# Side-chain replacements in a minibinder against a Burkholderiaceae antitoxin

The target was an antitoxin from Burkholderiaceae, or possibly one domain of it.

Target sequence: MATIAFHPSGVAHPRQAEFAILEQLLATRVRSGADLAELASARVDVGVIDRLSERGLKSDELAFIIPRRTLSHRRQAHERLSPEESDKAIRLARIVAQASATFGDPDKAMAWLRSGLQRFGGRTSLDMASTEHGARLVEEALTQIDEGYFA

Starting binder sequence: DAAFIRFLRRLSSVELEALAEILWRRFERAKREGDEAGERAFRKKYRITIEVFVEQQMRKQGLAAQ

Here is the predicted structure of the unmutated complex.
């Protein structure tokens, strides 16, 4: 039955809030994973770094996206992030949005993201997010917590 | 519930994390076995345990930020 499958969840669900937060962070509409891939290719504006910082992320937590010196240059030259920098920014924005939606409180989300977890060998979720595989593990952990809240 | 929360607050963050994993596995087992009462009970305890863990982390991080 395909007729209902295209409707997004119509209720105040963590996933709906997740998309809203992600769109705010990326300053663009996001309807699908394909939109995120297209956004990376089209390059994200450097303002994403500021919006992540406004959510409480520190410069050392953002450094894996783009070195400070390179960021300064891009701002002076009015340049966008490179495709690789854009992919890293999108990856972190997804995790921040997912955590914020899962916990329903930005301070709780950040506290969790900064907690060293035994499942990550003592590393924090923010540290794990610096790689594609680590970010996937963080997303899986948040999905588990989300299922326990809303299943 | 108040008694469970008081118990949890005596645990370290490592102990809370370990307990959360145990409660999650019991929740999954109850769900798989069709034990609806167990499913609800373990889900609730898991949720409370995660909330206490996060509260503990917020306190530690707030102290470090000051």
């Amino acid at each position: 039955m395909a007729t209902i499958a295209f409707h997004p969840s119509g209720v105040a669900h963590p996933r709906q809030a997740e998309f809203a937060i992600l769109e705010q962070l990326l300053a663009t509409r996001v309807r699908s994973g394909a939109d995120l891939a297209e956004l990376a290719s089209a390059r994200v504006d450097v303002g994403v770094i500021d919006r992540l910082s406004e959510r409480g992320l520190k410069s050392d937590e953002l450094a894996f996206i783009i070195p400070r010196r390179t960021l300064s240059h891009r701002r002076q030259a009015h340049e966008r992030l490179s495709p690789e920098e854009s992919d890293k920014a999108i990856r972190l924005a997804r995790i921040v949005a997912q955590a914020s939606a899962t916990f329903g409180d930005p301070d709780k989300a950040m506290a969790w993201l900064r907690s060293g977890l035994q499942r990550f060998g003592g590393r924090t979720s923010l540290d794990m997010a610096s790689t594609e595989h680590g970010a996937r593990l963080v997303e899986e952990a948040l999905t588990q917590i989300d299922e326990g809240y809303f299943a | 519930d108040a008694a469970f929360i008081r118990f949890l607050r005596r645990l370290s963050s490592v102990e809370l994390e370990a307990l959360a994993e145990i409660l999650w596995r019991r929740f999954e087992r109850a769900k798989r076995e069709g034990d609806e009462a167990g499913e609800r009970a373990f889900r609730k305890k898991y949720r409370i345990t995660i909330e206490v863990f996060v509260e503990q982390q917020m306190r530690k991080q707030g102290l470090a930020a000051q």

All structures and effects of sequence changes described here were computed, not measured.

## Mutant 1: E21D/R47I

The binder's Glu21, in helix 2, formed a salt bridge with target Arg119, while Arg47, in helix 3, rested against target Tyr149. In the E21D/R47I mutant, predicted recognition of the target was far poorer than in the starting design, which remained the current lead. No reliable binding pose emerged. Aspartate keeps the charge but may fall short of Arg119, and branched isoleucine lacks arginine's reach.

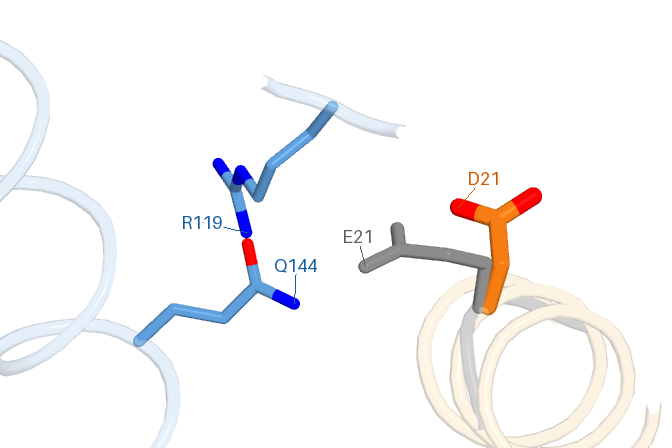
E21D laid onto the earlier pose near target Arg119 and Gln144, with the old side chain gray, the new one orange and target residues blue. Dashes in these pictures mark polar contacts in a single prediction; the text counts only contacts that most of the models share.

## Mutant 2: R43N/Q61N

In binder helix 3, Arg43 lay against target Gly148 and Ala151, and Gln61 hydrogen-bonded to the backbone of target Ala111. As a result of R43N/Q61N, predicted affinity fell sharply, and the lead was unchanged. The complex could not be modelled with confidence. Asparagine is shorter than both original residues, so either contact may have slipped out of range.

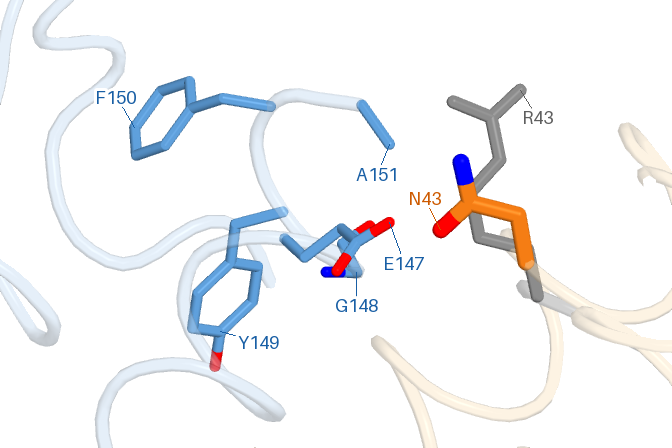
R43N with target residues Glu147 through Ala151.

## Mutant 3: I50R/Q61V

The binder's Ile50 only grazed target Phe103, Ile145 and Tyr149, while Gln61 held its hydrogen bond to target Ala111. I50R/Q61V, compared with the current lead, produced much looser predicted binding and was dropped. Its placement was uncertain. Arginine brings charge to a hydrophobic patch, and valine's side chain cannot hydrogen-bond; either could have been costly.

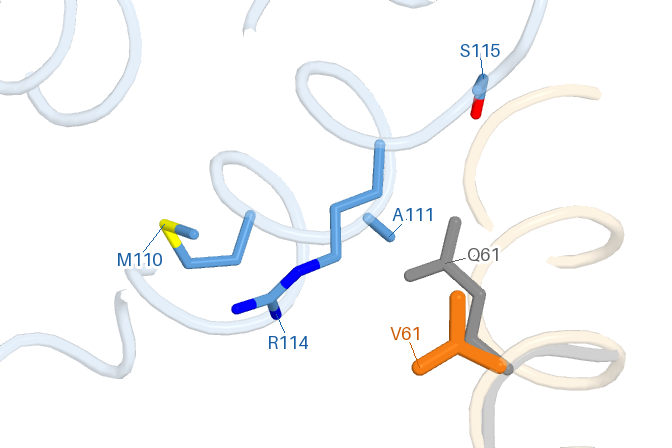
Q61V laid onto the earlier pose near target Met110, Ala111, Arg114 and Ser115.

## Mutant 4: V14Q/R47E

Val14, in binder helix 2, touched target Gln118, and Arg47 leaned on target Tyr149. With V14Q/R47E, modelled recognition was far poorer than in the current lead, which stayed. There was no dependable pose to inspect. Glutamine made a small nonpolar contact polar, while glutamate reversed a charge beside an aromatic ring, which generally suits cations better.

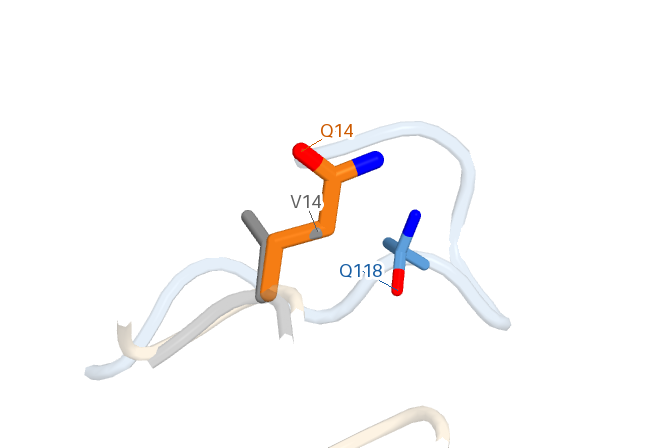
V14Q laid onto the earlier pose beside target Gln118.

## Mutant 5: V54L/L63I

Val54, in binder helix 3, sat against target Phe103, Lys108 and Trp112, whereas Leu63, in a loop, had no lasting target contact. As a result of V54L/L63I, predicted affinity increased, and this mutant became the current lead.

Leu54 kept the same three partners, and Ile63 reached target Asp107. The binder's Ile50 and Glu51 also settled against target Tyr149. Leucine's extra carbon may have filled the largely aromatic site better, though Ile63 could share the credit.

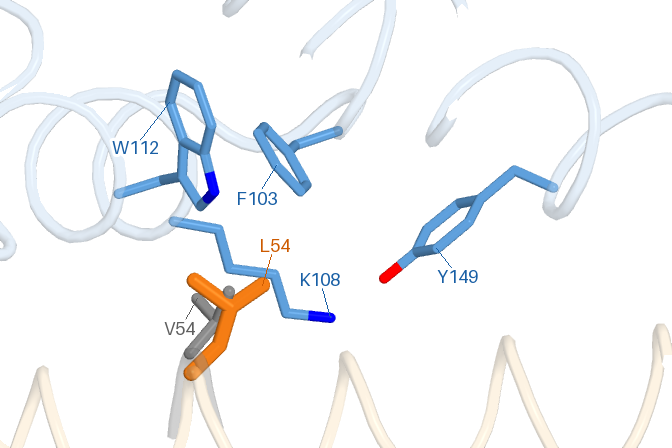
V54L among target Phe103, Lys108, Trp112 and Tyr149.

## Mutant 6: E51D/L54F

The binder's Glu51 now made a salt bridge with target Lys108 and a hydrogen bond to target Tyr149, near Leu54 in its aromatic site. Against the current lead, E51D/L54F produced much looser predicted binding and was set aside. No convincing complex was obtained. Aspartate may have been too short to serve both partners, or phenylalanine too bulky for the site.

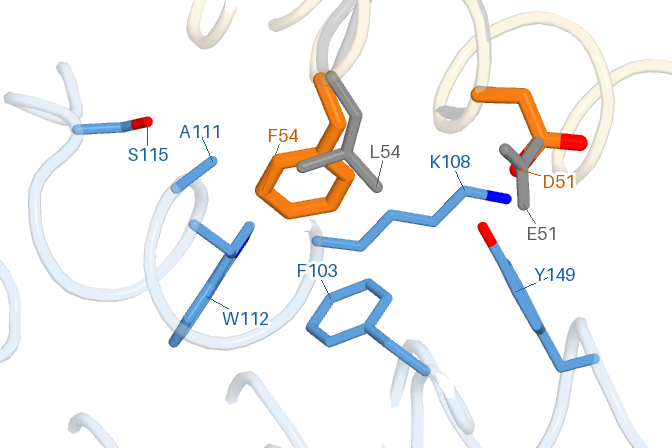
L54F and E51D laid onto the earlier pose near target Phe103, Lys108, Trp112 and Tyr149.

## Mutant 7: E17N/Q57L

Glu17, in binder helix 2, lay along target Leu117 and Gln118 and hydrogen-bonded to the backbone of Gln118 and Arg119. The binder's Gln57 hydrogen-bonded to target Ser115. In the E17N/Q57L mutant, predicted recognition was far poorer, so the current lead stood. The pose was unresolved. Asparagine is a shorter, weaker acceptor for backbone amides than glutamate, and leucine offers serine no polar partner.

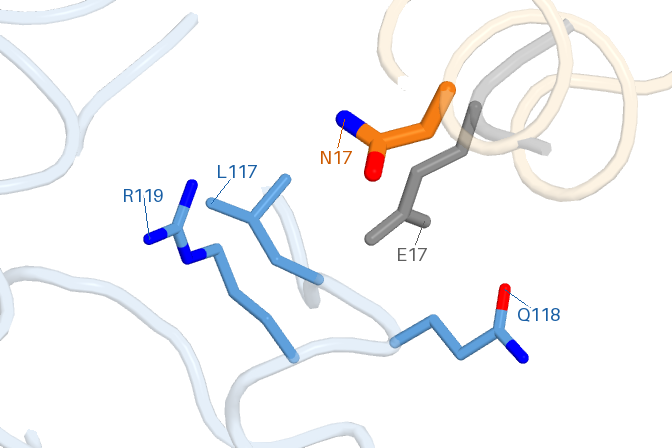
E17N beside target Leu117, Gln118 and Arg119.

## Mutant 8: F53Q/Q57H

The binder's Phe53 covered target Ser115 and Leu117, one helical turn from Gln57 and its bond to Ser115. With F53Q/Q57H, expected affinity dropped steeply, leaving the lead in place. The binder found no well-defined position. Glutamine gave up the aromatic surface, and histidine's rigid ring may not have reproduced the hydrogen bond.

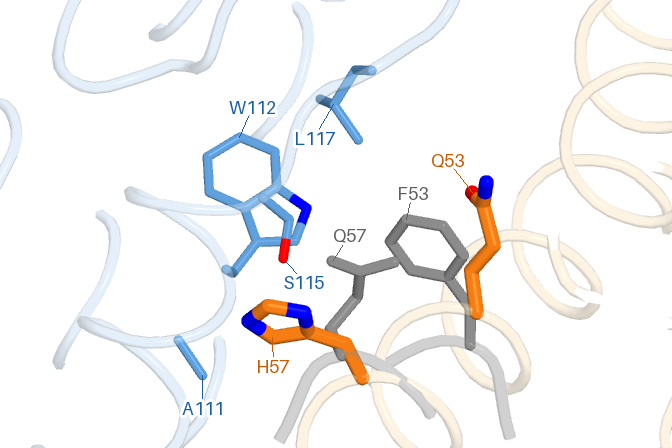
F53Q and Q57H near target Ala111, Trp112, Ser115 and Leu117.

## Mutant 9: E51A/F53W

The binder's Glu51 linked target Lys108 and Tyr149, and Phe53 lay over target Ser115 and Leu117. E51A/F53W gave much looser computed binding than the current lead and was not kept. Its contacts could not be trusted. Alanine can make neither of glutamate's polar interactions, and tryptophan may have crowded the target loop.

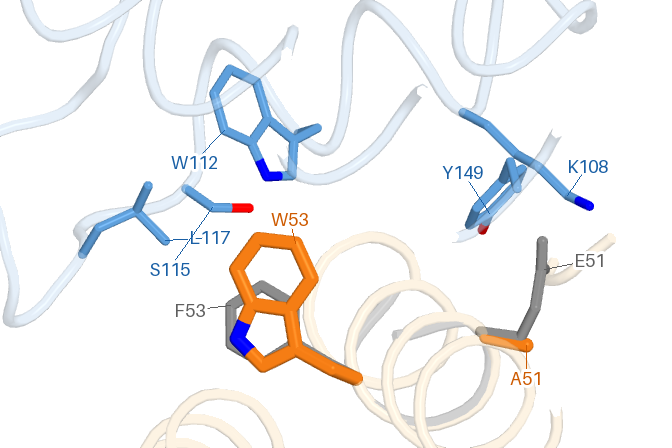
F53W and E51A laid onto the earlier pose near target Lys108, Ser115, Leu117 and Tyr149.

## Mutant 10: I50M/L54V

The binder's Ile50 touched target Tyr149, and Leu54 touched target Phe103, Lys108 and Trp112. In the I50M/L54V mutant, predicted recognition was poorer than in the current lead, which was retained.

Met50 contacted target Ile145 instead of Tyr149, and Val54 missed Trp112. The binder's Glu51, though unchanged, lost both its salt bridge and its hydrogen bond. This suggested that the packing at 50 and 54 helped position the neighboring polar contacts.

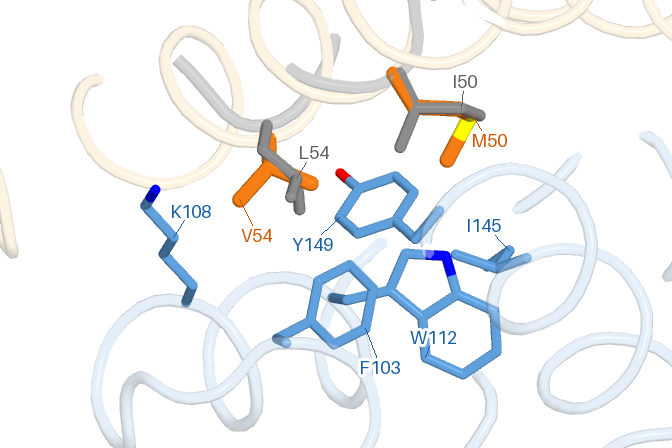
L54V and I50M among target Phe103, Lys108, Trp112, Ile145 and Tyr149.

## Mutant 11: E17K/E51S

The binder's Glu17 gripped the target backbone at Gln118 and Arg119, while Glu51 paired with target Lys108 and Tyr149. As a result of E17K/E51S, predicted affinity decreased greatly, and the lead carried on. No credible pose was found. Lysine cannot accept hydrogen bonds from backbone amides, and serine has neither the charge nor the length for the salt bridge.

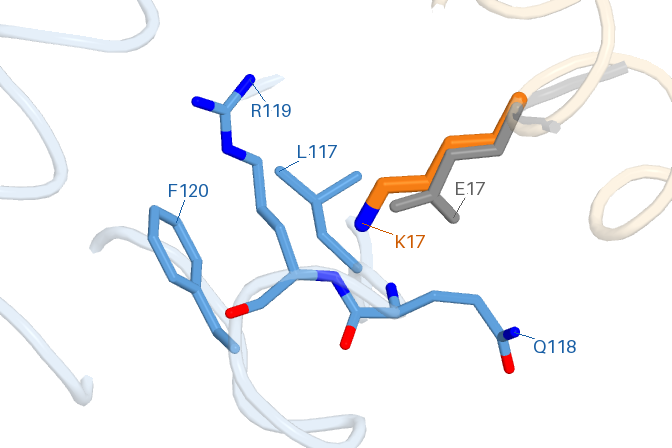
E17K laid onto the earlier pose beside target Leu117 through Phe120.

## Mutant 12: Y46W/E51I

Tyr46, in binder helix 3, hydrogen-bonded to target Gln144 and rested on Ile145 and Gly148; Glu51 still engaged target Lys108 and Tyr149. Relative to the current lead, Y46W/E51I produced far looser predicted binding and was discarded. The modelled arrangement was unreliable. Tryptophan is larger and lacks tyrosine's hydroxyl, and isoleucine cannot pair with lysine, so either might explain the decline.

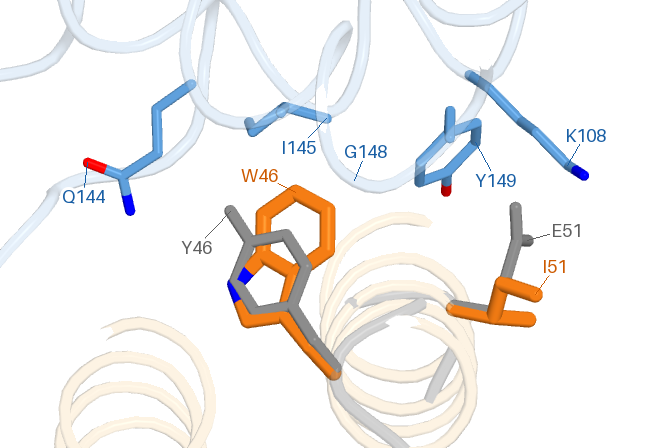
Y46W and E51I laid onto the earlier pose near target Lys108, Gln144, Ile145, Gly148 and Tyr149.

## Mutant 13: W24F/Q56H

Trp24, in binder helix 2, lay against target Gln144 and Glu147, while Gln56, in helix 3, had no persistent target partner. In the W24F/Q56H mutant, predicted recognition improved, making it the current lead.

Phe24 touched the same two residues, and His56 made no consistent contact. The smaller ring apparently sufficed, but the contacts did not explain the gain.

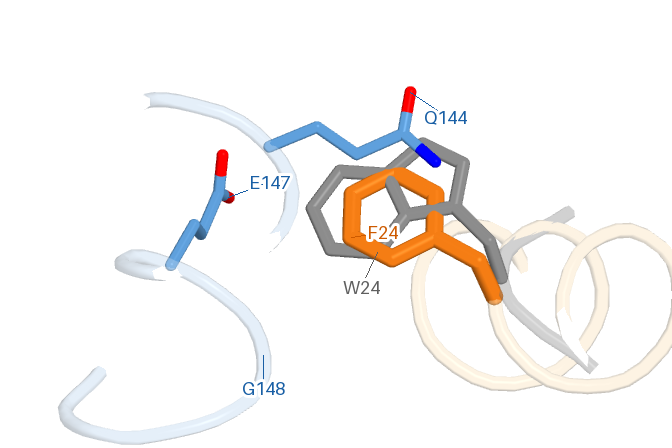
W24F beside target Gln144, Glu147 and Gly148.

## Mutant 14: E21D/R43S

In this lead, the binder's Glu21 hydrogen-bonded to target Gln144, and Arg43 lay on target Gly148 and Ala151. With E21D/R43S, modelled affinity fell heavily, so neither replacement was kept. The complex was poorly defined. Both positions had also been shortened in earlier mutants, consistent with a need for reach, although neither was ever changed alone.

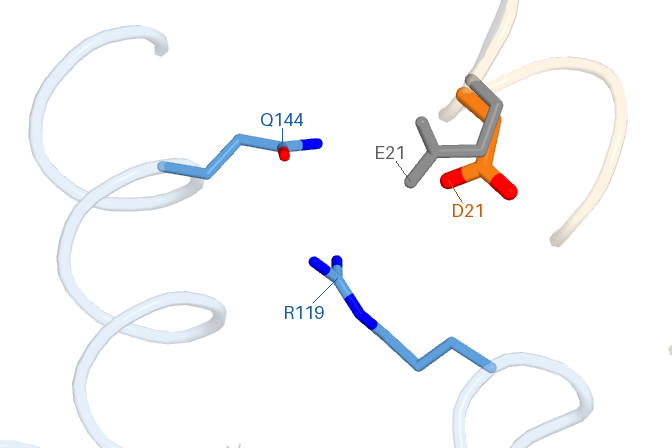
E21D laid onto the earlier pose near target Arg119 and Gln144.

## Mutant 15: E28R/K44R

Neither Glu28, in binder helix 2, nor Lys44, in helix 3, touched the target consistently. E28R/K44R, compared with the current lead, produced tighter predicted binding and took its place.

Arg28 formed a salt bridge with target Glu147, while Arg44 gained no regular partner. Turning a like charge into an opposite one near Glu147 was the likelier cause, though Arg44 may have contributed indirectly.

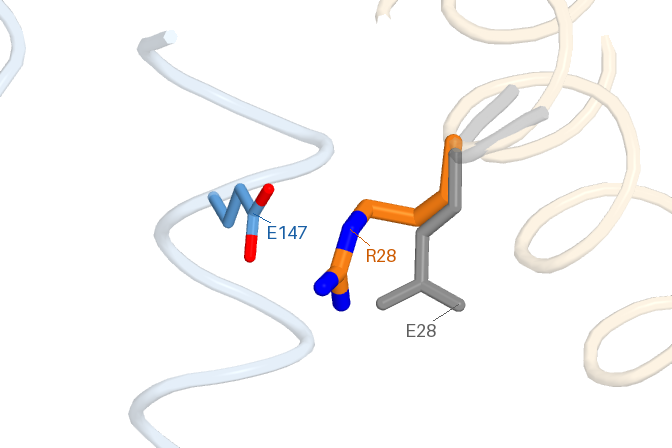
E28R beside target Glu147.

## Mutant 16: R47Q/L54V

The binder's Arg47 rested on target Tyr149, and Leu54 on target Phe103, Lys108 and Trp112. In the R47Q/L54V mutant, predicted recognition was far poorer, and the current lead held. No trustworthy pose resulted. Valine had allowed a pose in earlier designs, so losing arginine's long, charged side chain beside the ring probably added to any cost at 54.

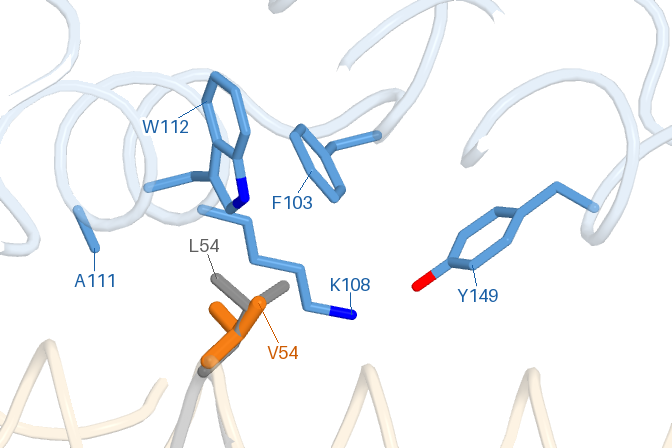
L54V laid onto the earlier pose near target Phe103, Lys108, Trp112 and Tyr149.

## Mutant 17: L8A/F27M

Leu8, in binder helix 1, had no regular target contact, whereas Phe27, in helix 2, pressed against target Glu147. As a result of L8A/F27M, expected affinity decreased greatly, and the mutant was dropped. Its position on the target was unclear. Methionine lacks the flat ring, and trimming Leu8 may have loosened the binder's own fold.

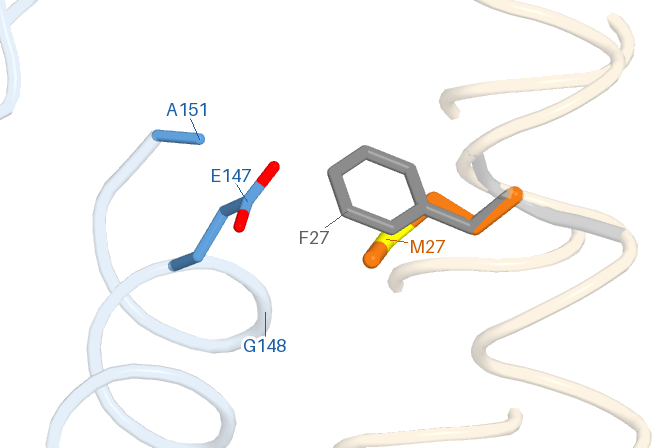
F27M laid onto the earlier pose near target Glu147, Gly148 and Ala151.

## What the target wants from a binder

The best design was mutant 15, carrying W24F/E28R/K44R/V54L/Q56H/L63I. It had a confidently modelled interface and far better predicted binding than the starting design.

Final binder sequence: DAAFIRFLRRLSSVELEALAEILFRRFRRAKREGDEAGERAFRRKYRITIEVFLEHQMRKQGIAAQ

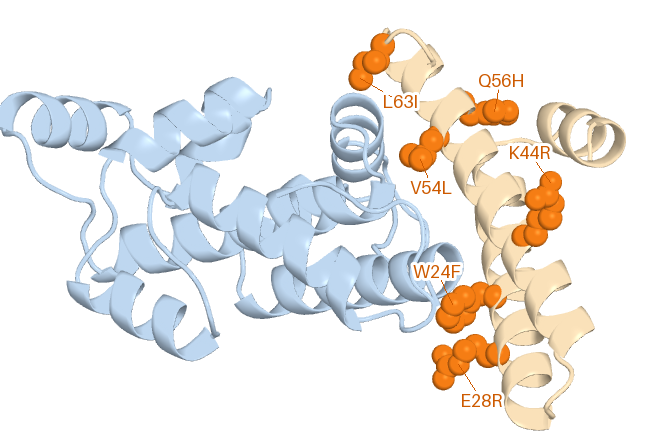
The final complex, with the target pale blue, the binder pale orange and side chains that differ from the start as orange spheres.

Because replacements came in pairs, preferences at single positions remain inferences. On binder helix 3, the predictions favored leucine at 54 against target Phe103, Lys108 and Trp112, with Ile50 and Arg47 on target Tyr149 and Glu51 linking that tyrosine to Lys108. They also favored aromatic binder residues at 46, over target Ile145 and Gly148, and at 53, over target Leu117. Long side chains completed this face: Arg43 reached target Gly148, Gln57 and Gln61 hydrogen-bonded to target Ser115 and Ala111, and Met58 and nearby Ile63 met target Asp107.

On binder helix 2, the predictions favored Val14 against target Gln118, glutamate at 17 for the target's loop backbone, and glutamate at 21 for target Arg119 and Gln144. Around target Glu147, they favored phenylalanines at 24 and 27 and a positive charge at 28.

They argued against shortening the long polar side chains, reversing the charge at 17 or 47, introducing charge at 50, or enlarging the residues at 46, 53 and 54 beyond tyrosine, phenylalanine and leucine, respectively.